Engineer: How does an antibody hold a surface where arginine and lysine side chains sit among small polar residues and exposed backbone? Charges need partners, and polar groups that lose water need new hydrogen bonds. That is the problem at this site on a putative reductase from Campylobacterales.

The target sequence is: MITVYGIKTCGSVRNALKFFKDNNIEVDFFDFKKETPDASKVKEWTKKADINLLFNNKGTKYKTLNLKELNLDENGKYEWLCKEPMLFKRPVIEFGDKLILAWDEDEYKKIFL

The starting antibody Fv is: VH: QVQLQESGPGLVKPSETLSLTCTVSGFTSSDDVWHWVRQAPGKGLEWLGVIDNDGTTDYNTPFTSRLTISVDTSKNQFSLKLSSVTAADTAVYYCARTDLDDIDHWGQGTLVTVSS VL: EIVLTQSPDFQSVTPKEKVTITCRASQSISKALHWYQQKPDQSPKLLIKHANELVSGIPSRFSGSGSGTDFTLTINSLEAEDAATYYCQQSHDNPFTFGQGTKLEIK

Backbone model:
């Protein structure tokens, strides 16, 4: 089971979805604009990946919330990710026990092919 | 083939709202996403934002407070509203389509002039 | 946001010569880089998608190459109708961004 988390209008998410479609790999899609992952799911992800990699400090939501001025530590980043899923690096992909972050064609070829 | 056509007023007064509609015809897919891109006279291309058929949007950061993109699938239309315009918003406005990830179709463009 | 820097900004070229335009991305964008031609008073026209895929109906004198951060559009044997402004554009992440453009003129 592969689950892709993001929004369908994000370029990196669309690139990931295209990769799966082109390779005939079925995926489920979780839309961050429609649902927020619960805190237990986010906590599970922080055990699988470095929270500094999960946290998107280059996106629109980070900038509009002025989060740079807060100098967030890891607990602060976790708390924000639980409240605002648009702060996740996109896409977030669950593949069995693995968590894959962002779009990288060469990495996807190694992992999914 | 898909065709896109922009429509709306060509002249808008400062501080008012710029409003445009893109009418879509021809073959489309449920995976298509719809863009607004603009080009000031003599300048390069600037991406404004995107919408899917479910109404999910993403906006370029400078425009998040002023820009609204909407879709009406019953009319095969999507629209742009840009509030509080200034002369800096004078541009040719294009609507465009992405099937998967490349922008493969563009409207003809419409010039909107912001002037008293 | 991902910045795309084209080089050169402007080039005056002789017909039948080879033209090379470069686009450099501020971070890796894999092959999510597309090339557009825009003639005066026209909308952009897609030439090359995914760095190197020639779009149907585009003359074979156009080609693209690159991956990661460095990309090239090549016009082999330039024709007079190729006088236009050329833009690269990335779809790796939002916001979509364009290079500043390269204007080609015929000598």
């Amino acid at each position: 089971m592969i689950t892709v988390y993001g929004i369908k209008t994000c370029g990196s998410v669309r690139n990931a979805l295209k990769f799966f479609k082109d390779n005939n790999i079925e995926v489920d899609f979780f839309d961050f604009k429609k649902e927020t992952p619960d805190a237990s799911k986010v906590k599970e992800w922080t055990k699988k990946a470095d929270i500094n990699l999960l946290f998107n400090n280059k996106g629109t939501k980070y900038k509009t919330l002025n989060l740079k001025e807060l100098n967030l530590d890891e607990n602060g980043k976790y708390e924000w990710l639980c409240k605002e899923p648009m702060l996740f690096k996109r896409p977030v992909i669950e593949f069995g026990d693995k968590l894959i972050l962002a779009w990288d064609e060469d990495e996807y070829k190694k992992i999914f092919l | 083939q898909v065709q896109l056509q922009e429509s709306g007023p060509g002249l808008v007064k400062p501080s008012e709202t710029l409003s445009l509609t893109c009418t879509v015809s021809g073959f489309t897919s449920s995976d298509d996403v719809w863009h607004w891109v603009r080009q000031a006279p003599g300048k390069g291309l600037e991406w404004l934002g995107v919408i899917d058929n479910d109404g999910t949007t993403d906006y370029n950061t400078p425009f998040t407070s002023r820009l609204t993109i909407s879709v009406d699938t019953s009319k095969n239309q999507f629209s742009l509203k840009l509030s509080s315009v200034t002369a800096a918003d004078t541009a040719v406005y294009y609507c465009a389509r992405t099937d998967l990830d490349d922008i493969d179709h563009w409207g003809q463009g419409t010039l909107v002039t912001v002037s008293s | 946001e991902i910045v795309l820097t084209q080089s050169p900004d402007f080039q005056s070229v002789t017909p039948k010569e080879k033209v090379t335009i470069t686009c450099r991305a501020s971070q890796s964008i894999s092959k999510a880089l597309h090339w557009y031609q825009q003639k005066p008073d026209q909308s952009p026209k897609l030439l090359i998608k995914h760095a190197n895929e020639l779009v149907s109906g585009i003359p074979s004198r156009f080609s693209g190459s690159g991956s990661g951060t460095d990309f090239t559009l090549t016009i082999n044997s330039l024709e007079a109708e190729d006088a236009a402004t050329y833009y690269c554009q990335q779809s790796h992440d939002n916001p979509f961004t364009f290079g500043q453009g390269t204007k080609l003129e015929i000598k």

Analyst: All structures and binding outcomes here are computed, not measured. Numbering runs sequentially along each chain; H: marks the heavy chain, L: the light chain, and unprefixed residues belong to the target. Each candidate is compared with its parent sequence, the best design so far.

Engineer: H:Thr56, in CDR-H2, rests against Lys33. What would you expect H:T56P to do to binding strength, if anything?

Analyst: Probably nothing, so the parent sequence stays. Proline still meets Lys33 in the model. Nearby contacts with Ile7 and Thr9 and a hydrogen bond to Thr60 go, while packing against Lys34 and Arg14 appears, and these shifts may offset one another.

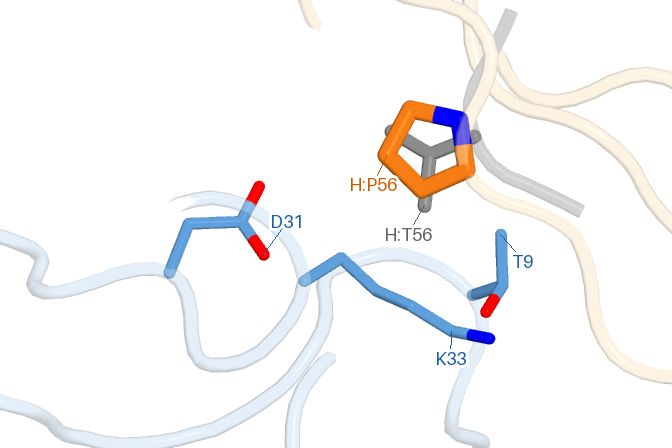
H:T56P is shown near Thr9, Asp31 and Lys33, with the old side chain gray, the new one orange and target residues blue. In every panel, a dashed line is a polar contact in that particular model; the discussion ignores those that don't recur across predictions.

Engineer: Take H:T56H, at that same Lys33 contact, with L:H50Y, where histidine grazes Lys18. Does the pair improve or worsen binding?

Analyst: It worsens predicted binding greatly. No reliable bound arrangement emerges, so there are no new contacts to read. Either ring might be too bulky for its place, but neither substitution can be singled out.

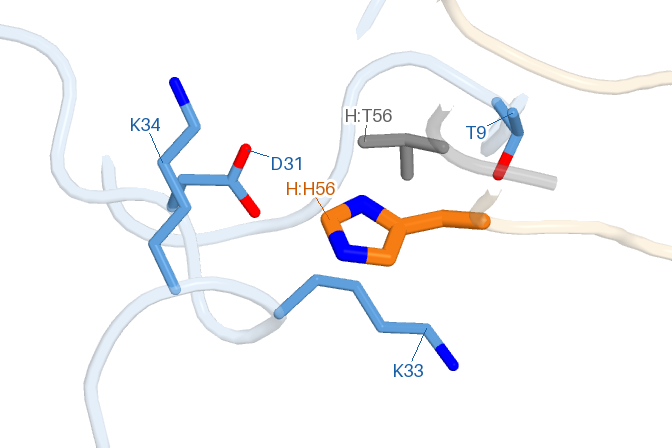
H:T56H is shown with Thr9, Asp31, Lys33 and Lys34.

Engineer: L:Ser30, in CDR-L1, only just reaches Glu105. Does L:S30F undermine what the parent sequence does well?

Analyst: No, it is predicted to keep pace, and the parent sequence stands. Phenylalanine lies against Asp104, but an aromatic ring probably gains little from an acidic patch.

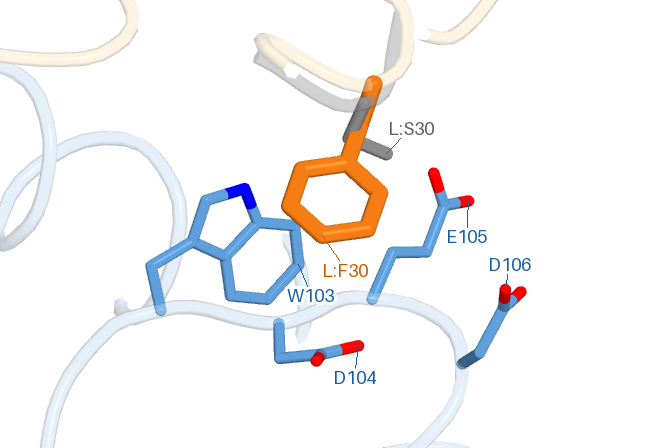
L:S30F is shown with Trp103, Asp104, Glu105 and Asp106.

Engineer: H:Val50 in CDR-H2 sits against Thr9, and H:Asp101 in CDR-H3 brushes Asn15. After H:V50H with H:D101L, does the antibody attach better?

Analyst: No, it is expected to attach far less well, and the model cannot place it with confidence. Histidine may crowd Thr9, though the leucine could also be responsible.

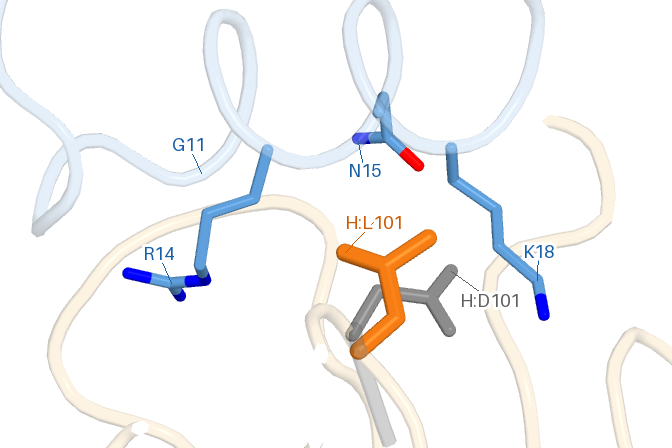
H:D101L is shown with Gly11, Arg14, Asn15 and Lys18.

Engineer: What would you expect from H:T56V, H:D99K and L:N52T together? H:Thr56 touches Lys33, H:Asp99 hydrogen-bonds to Arg14 through its backbone, and L:Asn52 has no steady target contact.

Analyst: Stronger predicted binding, and this candidate becomes the parent sequence. Valine keeps the Lys33 contact, lysine keeps the backbone bond, and L:Thr52 still has no steady partner. H:Leu100 gains packing against Arg14 and Asn15, L:His92 changes how it bonds to Ser12, and L:Asn94 loses its contacts with Cys10 and Gly11. A backbone bond can survive a charge reversal, but these contacts don't explain the gain or show which substitution supplies it.

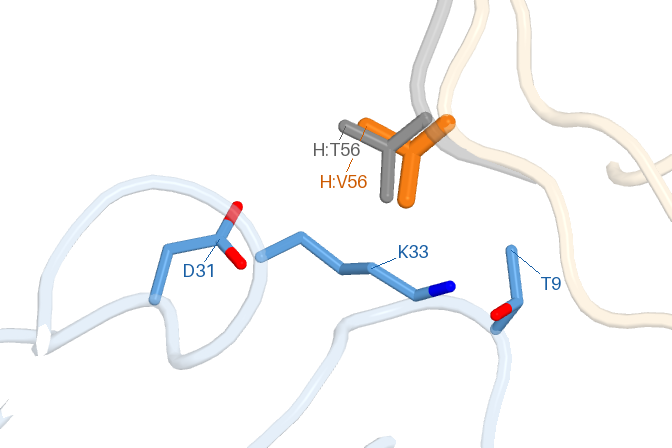
H:T56V is shown with Thr9, Asp31 and Lys33.

Engineer: In this parent, L:Asp93 of CDR-L3 has a hydrogen bond to Asn56 and a salt bridge to Arg90. Does L:D93Q improve or worsen binding?

Analyst: It worsens predicted binding sharply, leaving no dependable pose. Glutamine is longer and uncharged, so it cannot form that salt bridge. Since this is a lone substitution, the aspartate's charge or compact shape probably matters.

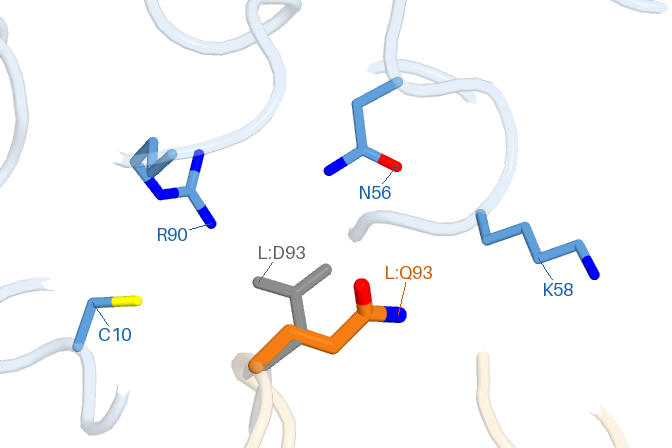
L:D93Q is laid onto the parent's pose, with Cys10, Asn56, Lys58 and Arg90.

Engineer: The backbones of H:Tyr59 and H:Lys99 bond to Thr60 and Arg14 respectively, while H:Asp101 now touches Gly11 and hydrogen-bonds to Asn15. Do H:Y59Q, H:K99F and H:D101Y together undermine that?

Analyst: Yes, severely, according to the prediction, which finds no convincing complex. Two new aromatic rings may overfill the space between CDR-H3 and the target helix, but removing H:Tyr59 could contribute too.

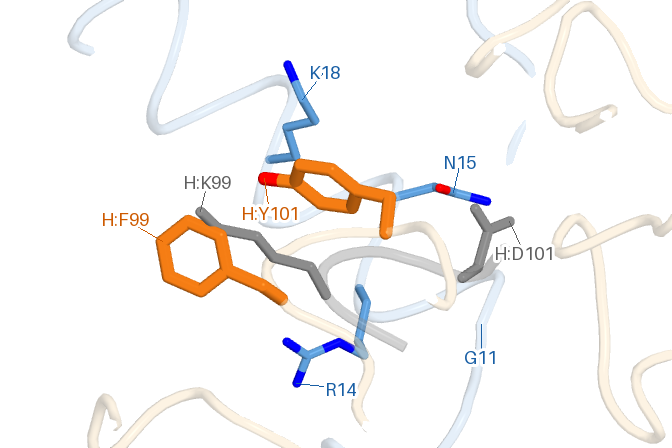
H:D101Y and H:K99F are shown with Gly11, Arg14, Asn15 and Lys18.

Engineer: Consider H:D101P, L:T52S and L:N94D. H:Asp101 meets Gly11 and Asn15, L:Thr52 has no steady partner, and L:Asn94 hydrogen-bonds to the backbone of Thr9. Does this candidate attach better?

Analyst: No, its computed attachment is much poorer and its placement uncertain. Proline could distort CDR-H3, and aspartate lacks the amide with which asparagine donates hydrogen bonds. Both are plausible causes, but neither is isolated.

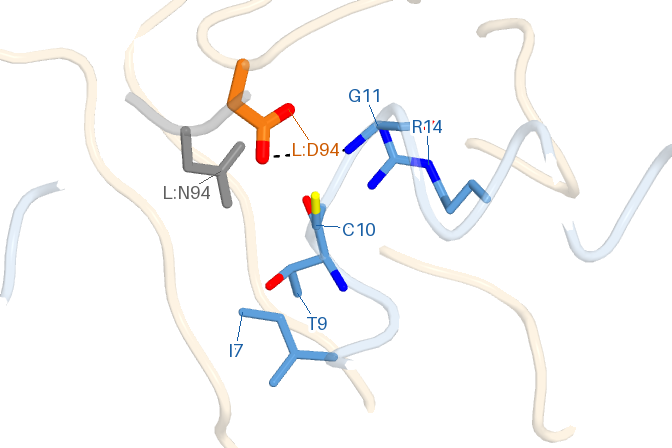
L:N94D is shown with Ile7, Thr9, Cys10, Gly11 and Arg14.

Engineer: H:Leu100 lies against Arg14, Asn15 and Lys18, and its backbone bonds to Arg14. What would you expect H:L100E to do?

Analyst: Probably weaken binding a great deal, by the prediction. Glutamate keeps the backbone bond and Lys18 packing and forms a salt bridge to Lys18, while H:Asp54 gains one to Lys34. However, the packing against Arg14 and Asn15 disappears. With H:Asp101 next door, that loss or the adjacent negative charges may outweigh the new ion pairs.

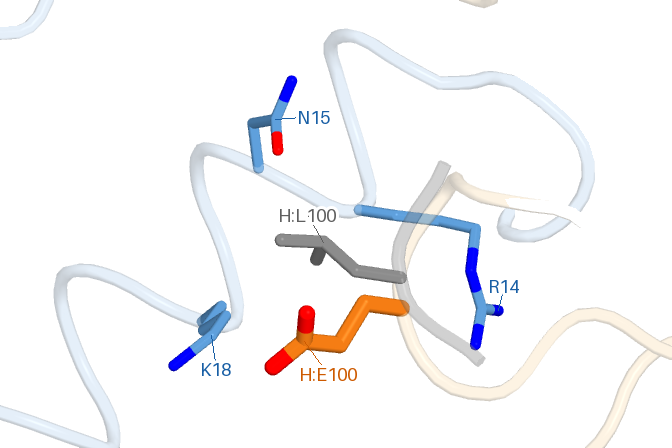
H:L100E is shown with Arg14, Asn15 and Lys18.

Engineer: H:L100D puts a shorter acid where that leucine meets Arg14, Asn15 and Lys18. Does it improve or worsen binding?

Analyst: It worsens predicted binding by a wide margin. Aspartate retains the Arg14 backbone bond but packs only against Lys18, without a salt bridge. H:Asp54 again pairs with Lys34, and L:Asp93 loses its bond to Asn56. In this parent, the likely cost is again neighbouring acids that leave the helix poorly covered.

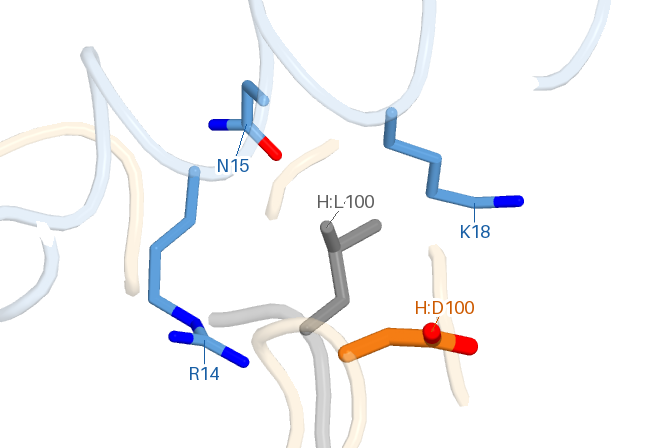
H:L100D is shown with Arg14, Asn15 and Lys18.

Engineer: H:D101T replaces the aspartate that touches Gly11 and bonds to Asn15. Does it undermine what the parent sequence does well?

Analyst: No, it is predicted to build on it, and it is carried forward. Threonine settles against Arg14, Asn15 and Lys18, taking over the Arg14 and Asn15 packing from H:Leu100. Salt bridges form from H:Asp31 to Lys8 and from H:Asp54 to Lys34, and H:Val56 reaches Ile7, while L:Glu1 loses a backbone bond to Lys58. Arginine and lysine have hydrocarbon stems beneath their charged tips, and a small, neutral, branched residue may fit these well.

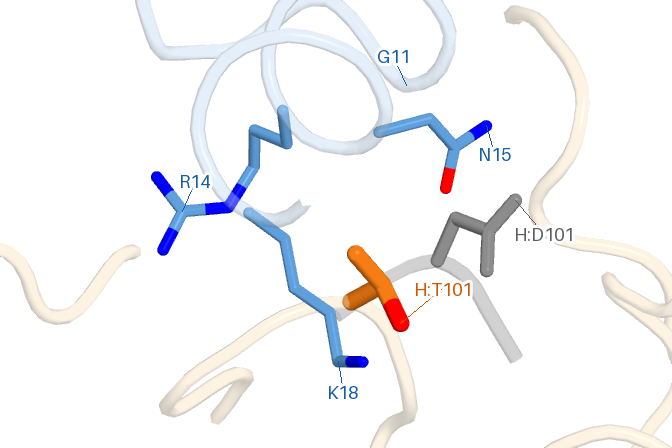
H:D101T is shown with Gly11, Arg14, Asn15 and Lys18.

Engineer: In CDR-H2, H:Ile51 skims Thr9 and H:Asp58 leans on Ile7. After H:I51Y with H:D58W, does the antibody attach better?

Analyst: No, it is predicted to attach far less well, with no trustworthy pose. Both replacements are much larger, so crowding against the target loop or within the antibody seems likely.

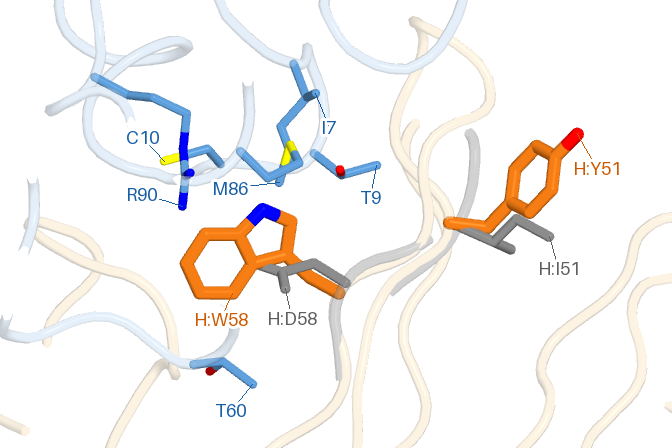
H:D58W and H:I51Y are laid onto the parent's pose, with Ile7, Thr9, Cys10, Thr60, Met86 and Arg90.

Engineer: H:Val56 touches Ile7 and Lys33. H:Leu100 now packs only against Lys18, with its backbone still bonded to Arg14. What would you expect from H:V56T with H:L100D?

Analyst: The prediction is stronger binding, making this the new parent sequence. Both new residues keep their predecessors' contacts, and L:Ser30 loses a hydrogen bond to Glu105, so the contacts don't explain the gain. Neither substitution can take sole credit. Still, H:L100D is very costly in the earlier parent and is accommodated here, perhaps because H:Thr101 now covers the helix and the neighbouring acid is gone.

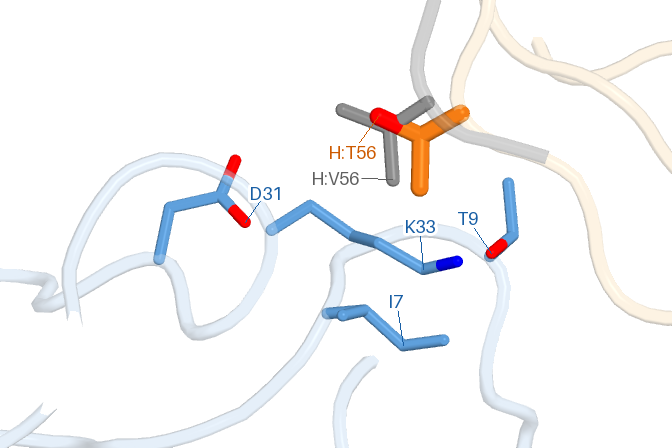
H:V56T is shown with Ile7, Thr9, Asp31 and Lys33.

Engineer: H:Val50 sits against Thr9, while H:Asp100 touches Lys18 and bonds to Arg14 through its backbone. Does H:V50H with H:D100W improve or worsen binding?

Analyst: It worsens computed binding drastically, and no bound arrangement is reliable. Both candidates containing H:V50H fare badly, which casts suspicion on it, but tryptophan's bulk could be enough here.

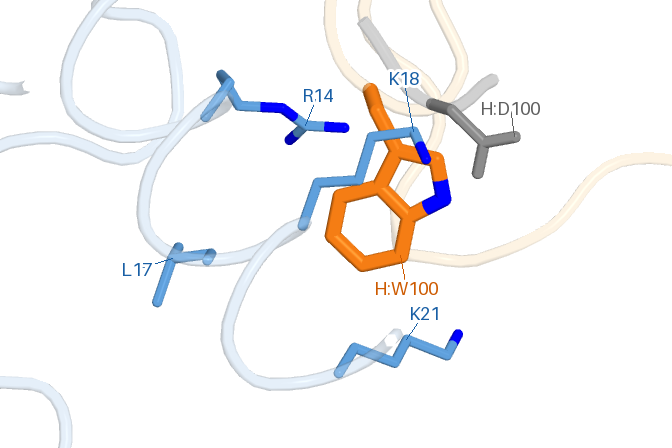
H:D100W is shown with Arg14, Leu17, Lys18 and Lys21.

Engineer: H:V50S changes only that valine against Thr9. Does it undermine the parent sequence's hold?

Analyst: Yes, the predicted loss is large. Serine scarcely reaches Thr9, H:Thr101 loses Lys18, and L:Asp93 loses a hydrogen bond to Ser12. Valine's branched, nonpolar side chain probably fills space beside Thr9 and helps seat the other loops.

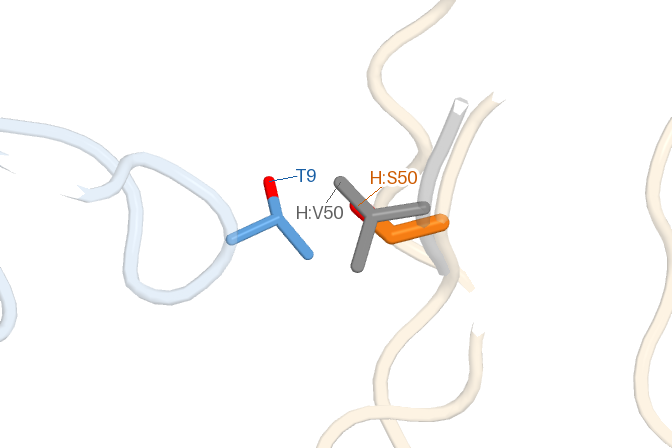
H:V50S is shown with Thr9.

Engineer: H:Asp58 rests against Ile7, and the backbone of L:Ser91 in CDR-L3 bonds to Asn15. After H:D58N with L:S91V, does the antibody attach better?

Analyst: No, its modelled attachment is far weaker. Valine keeps the backbone bond, but asparagine only grazes Ile7, Thr9 and Cys10. Framework residues H:Thr61 and H:Thr64 lose contacts with Thr60, and H:Thr101 loses Lys18. Although H:Asp54 gains packing against Lys34, it and H:Asp52 come close to the target's like-charged Asp31. This suggests an unfavorable shift of the heavy chain, which either substitution could cause.

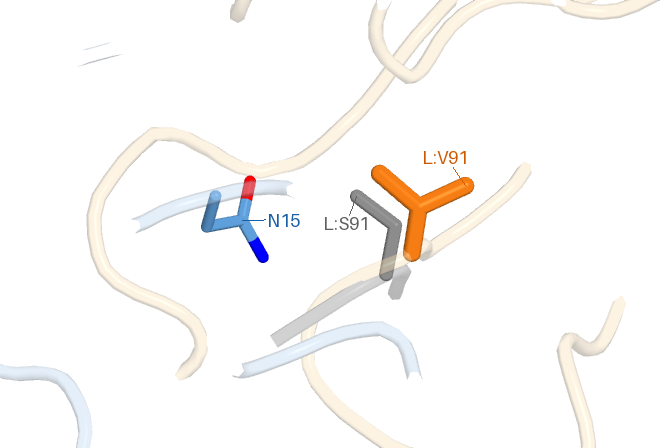
L:S91V is shown with Asn15.

Engineer: Which candidate ranks best overall?

Analyst: The one made by H:V56T with H:L100D. With H:Thr56 restored, it differs from the start by H:D99K, H:L100D, H:D101T and L:N52T. Its predicted binding is far better than the start's, and its interface is modelled with confidence.

Its sequence is: VH: QVQLQESGPGLVKPSETLSLTCTVSGFTSSDDVWHWVRQAPGKGLEWLGVIDNDGTTDYNTPFTSRLTISVDTSKNQFSLKLSSVTAADTAVYYCARTKDTDIDHWGQGTLVTVSS VL: EIVLTQSPDFQSVTPKEKVTITCRASQSISKALHWYQQKPDQSPKLLIKHATELVSGIPSRFSGSGSGTDFTLTINSLEAEDAATYYCQQSHDNPFTFGQGTKLEIK

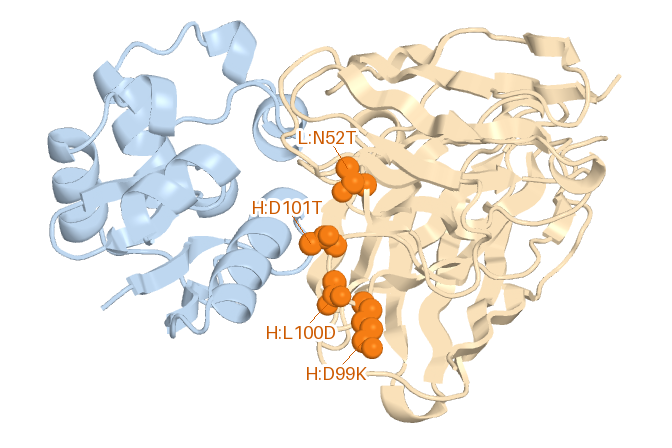
The whole final complex is shown with the target pale blue, the antibody pale orange and side chains that differ from the start as orange spheres.

Engineer: So what does this target want from a binder?

Analyst: The predictions favor backbone hydrogen bonds and compact packing along the helix bearing Arg14, Asn15 and Lys18. The backbones of H:Asp31, H:Lys99 and H:Asp100 hold Arg14, with H:Val33 alongside, and those of L:Ser91 and L:His92 hold Asn15. Small, neutral H:Thr101 lies against this helix and is the only gain traced to a single substitution. An acid just before it appears acceptable with that threonine present, but costly beside H:Asp101.

Around the target's loops, they favor branched, nonpolar H:Val50 against Thr9, a compact residue such as H:Thr56 against Ile7 and Lys33, and H:Asp54 paired with Lys34. They also favor keeping the short acid L:Asp93, which bonds to Ser12 in the best design. With less direct support, they favor H:Asp58 against Ile7, the amide of L:Asn94 at the backbone of Thr9 and Gly11, and the framework threonines against Thr60.

The predictions argue against shrinking H:Val50 to serine, swapping L:Asp93 for glutamine, or giving up packing just to add a salt bridge. Every candidate with a new aromatic ring in CDR-H2 or CDR-H3 also ranks far worse, though each carries other substitutions too.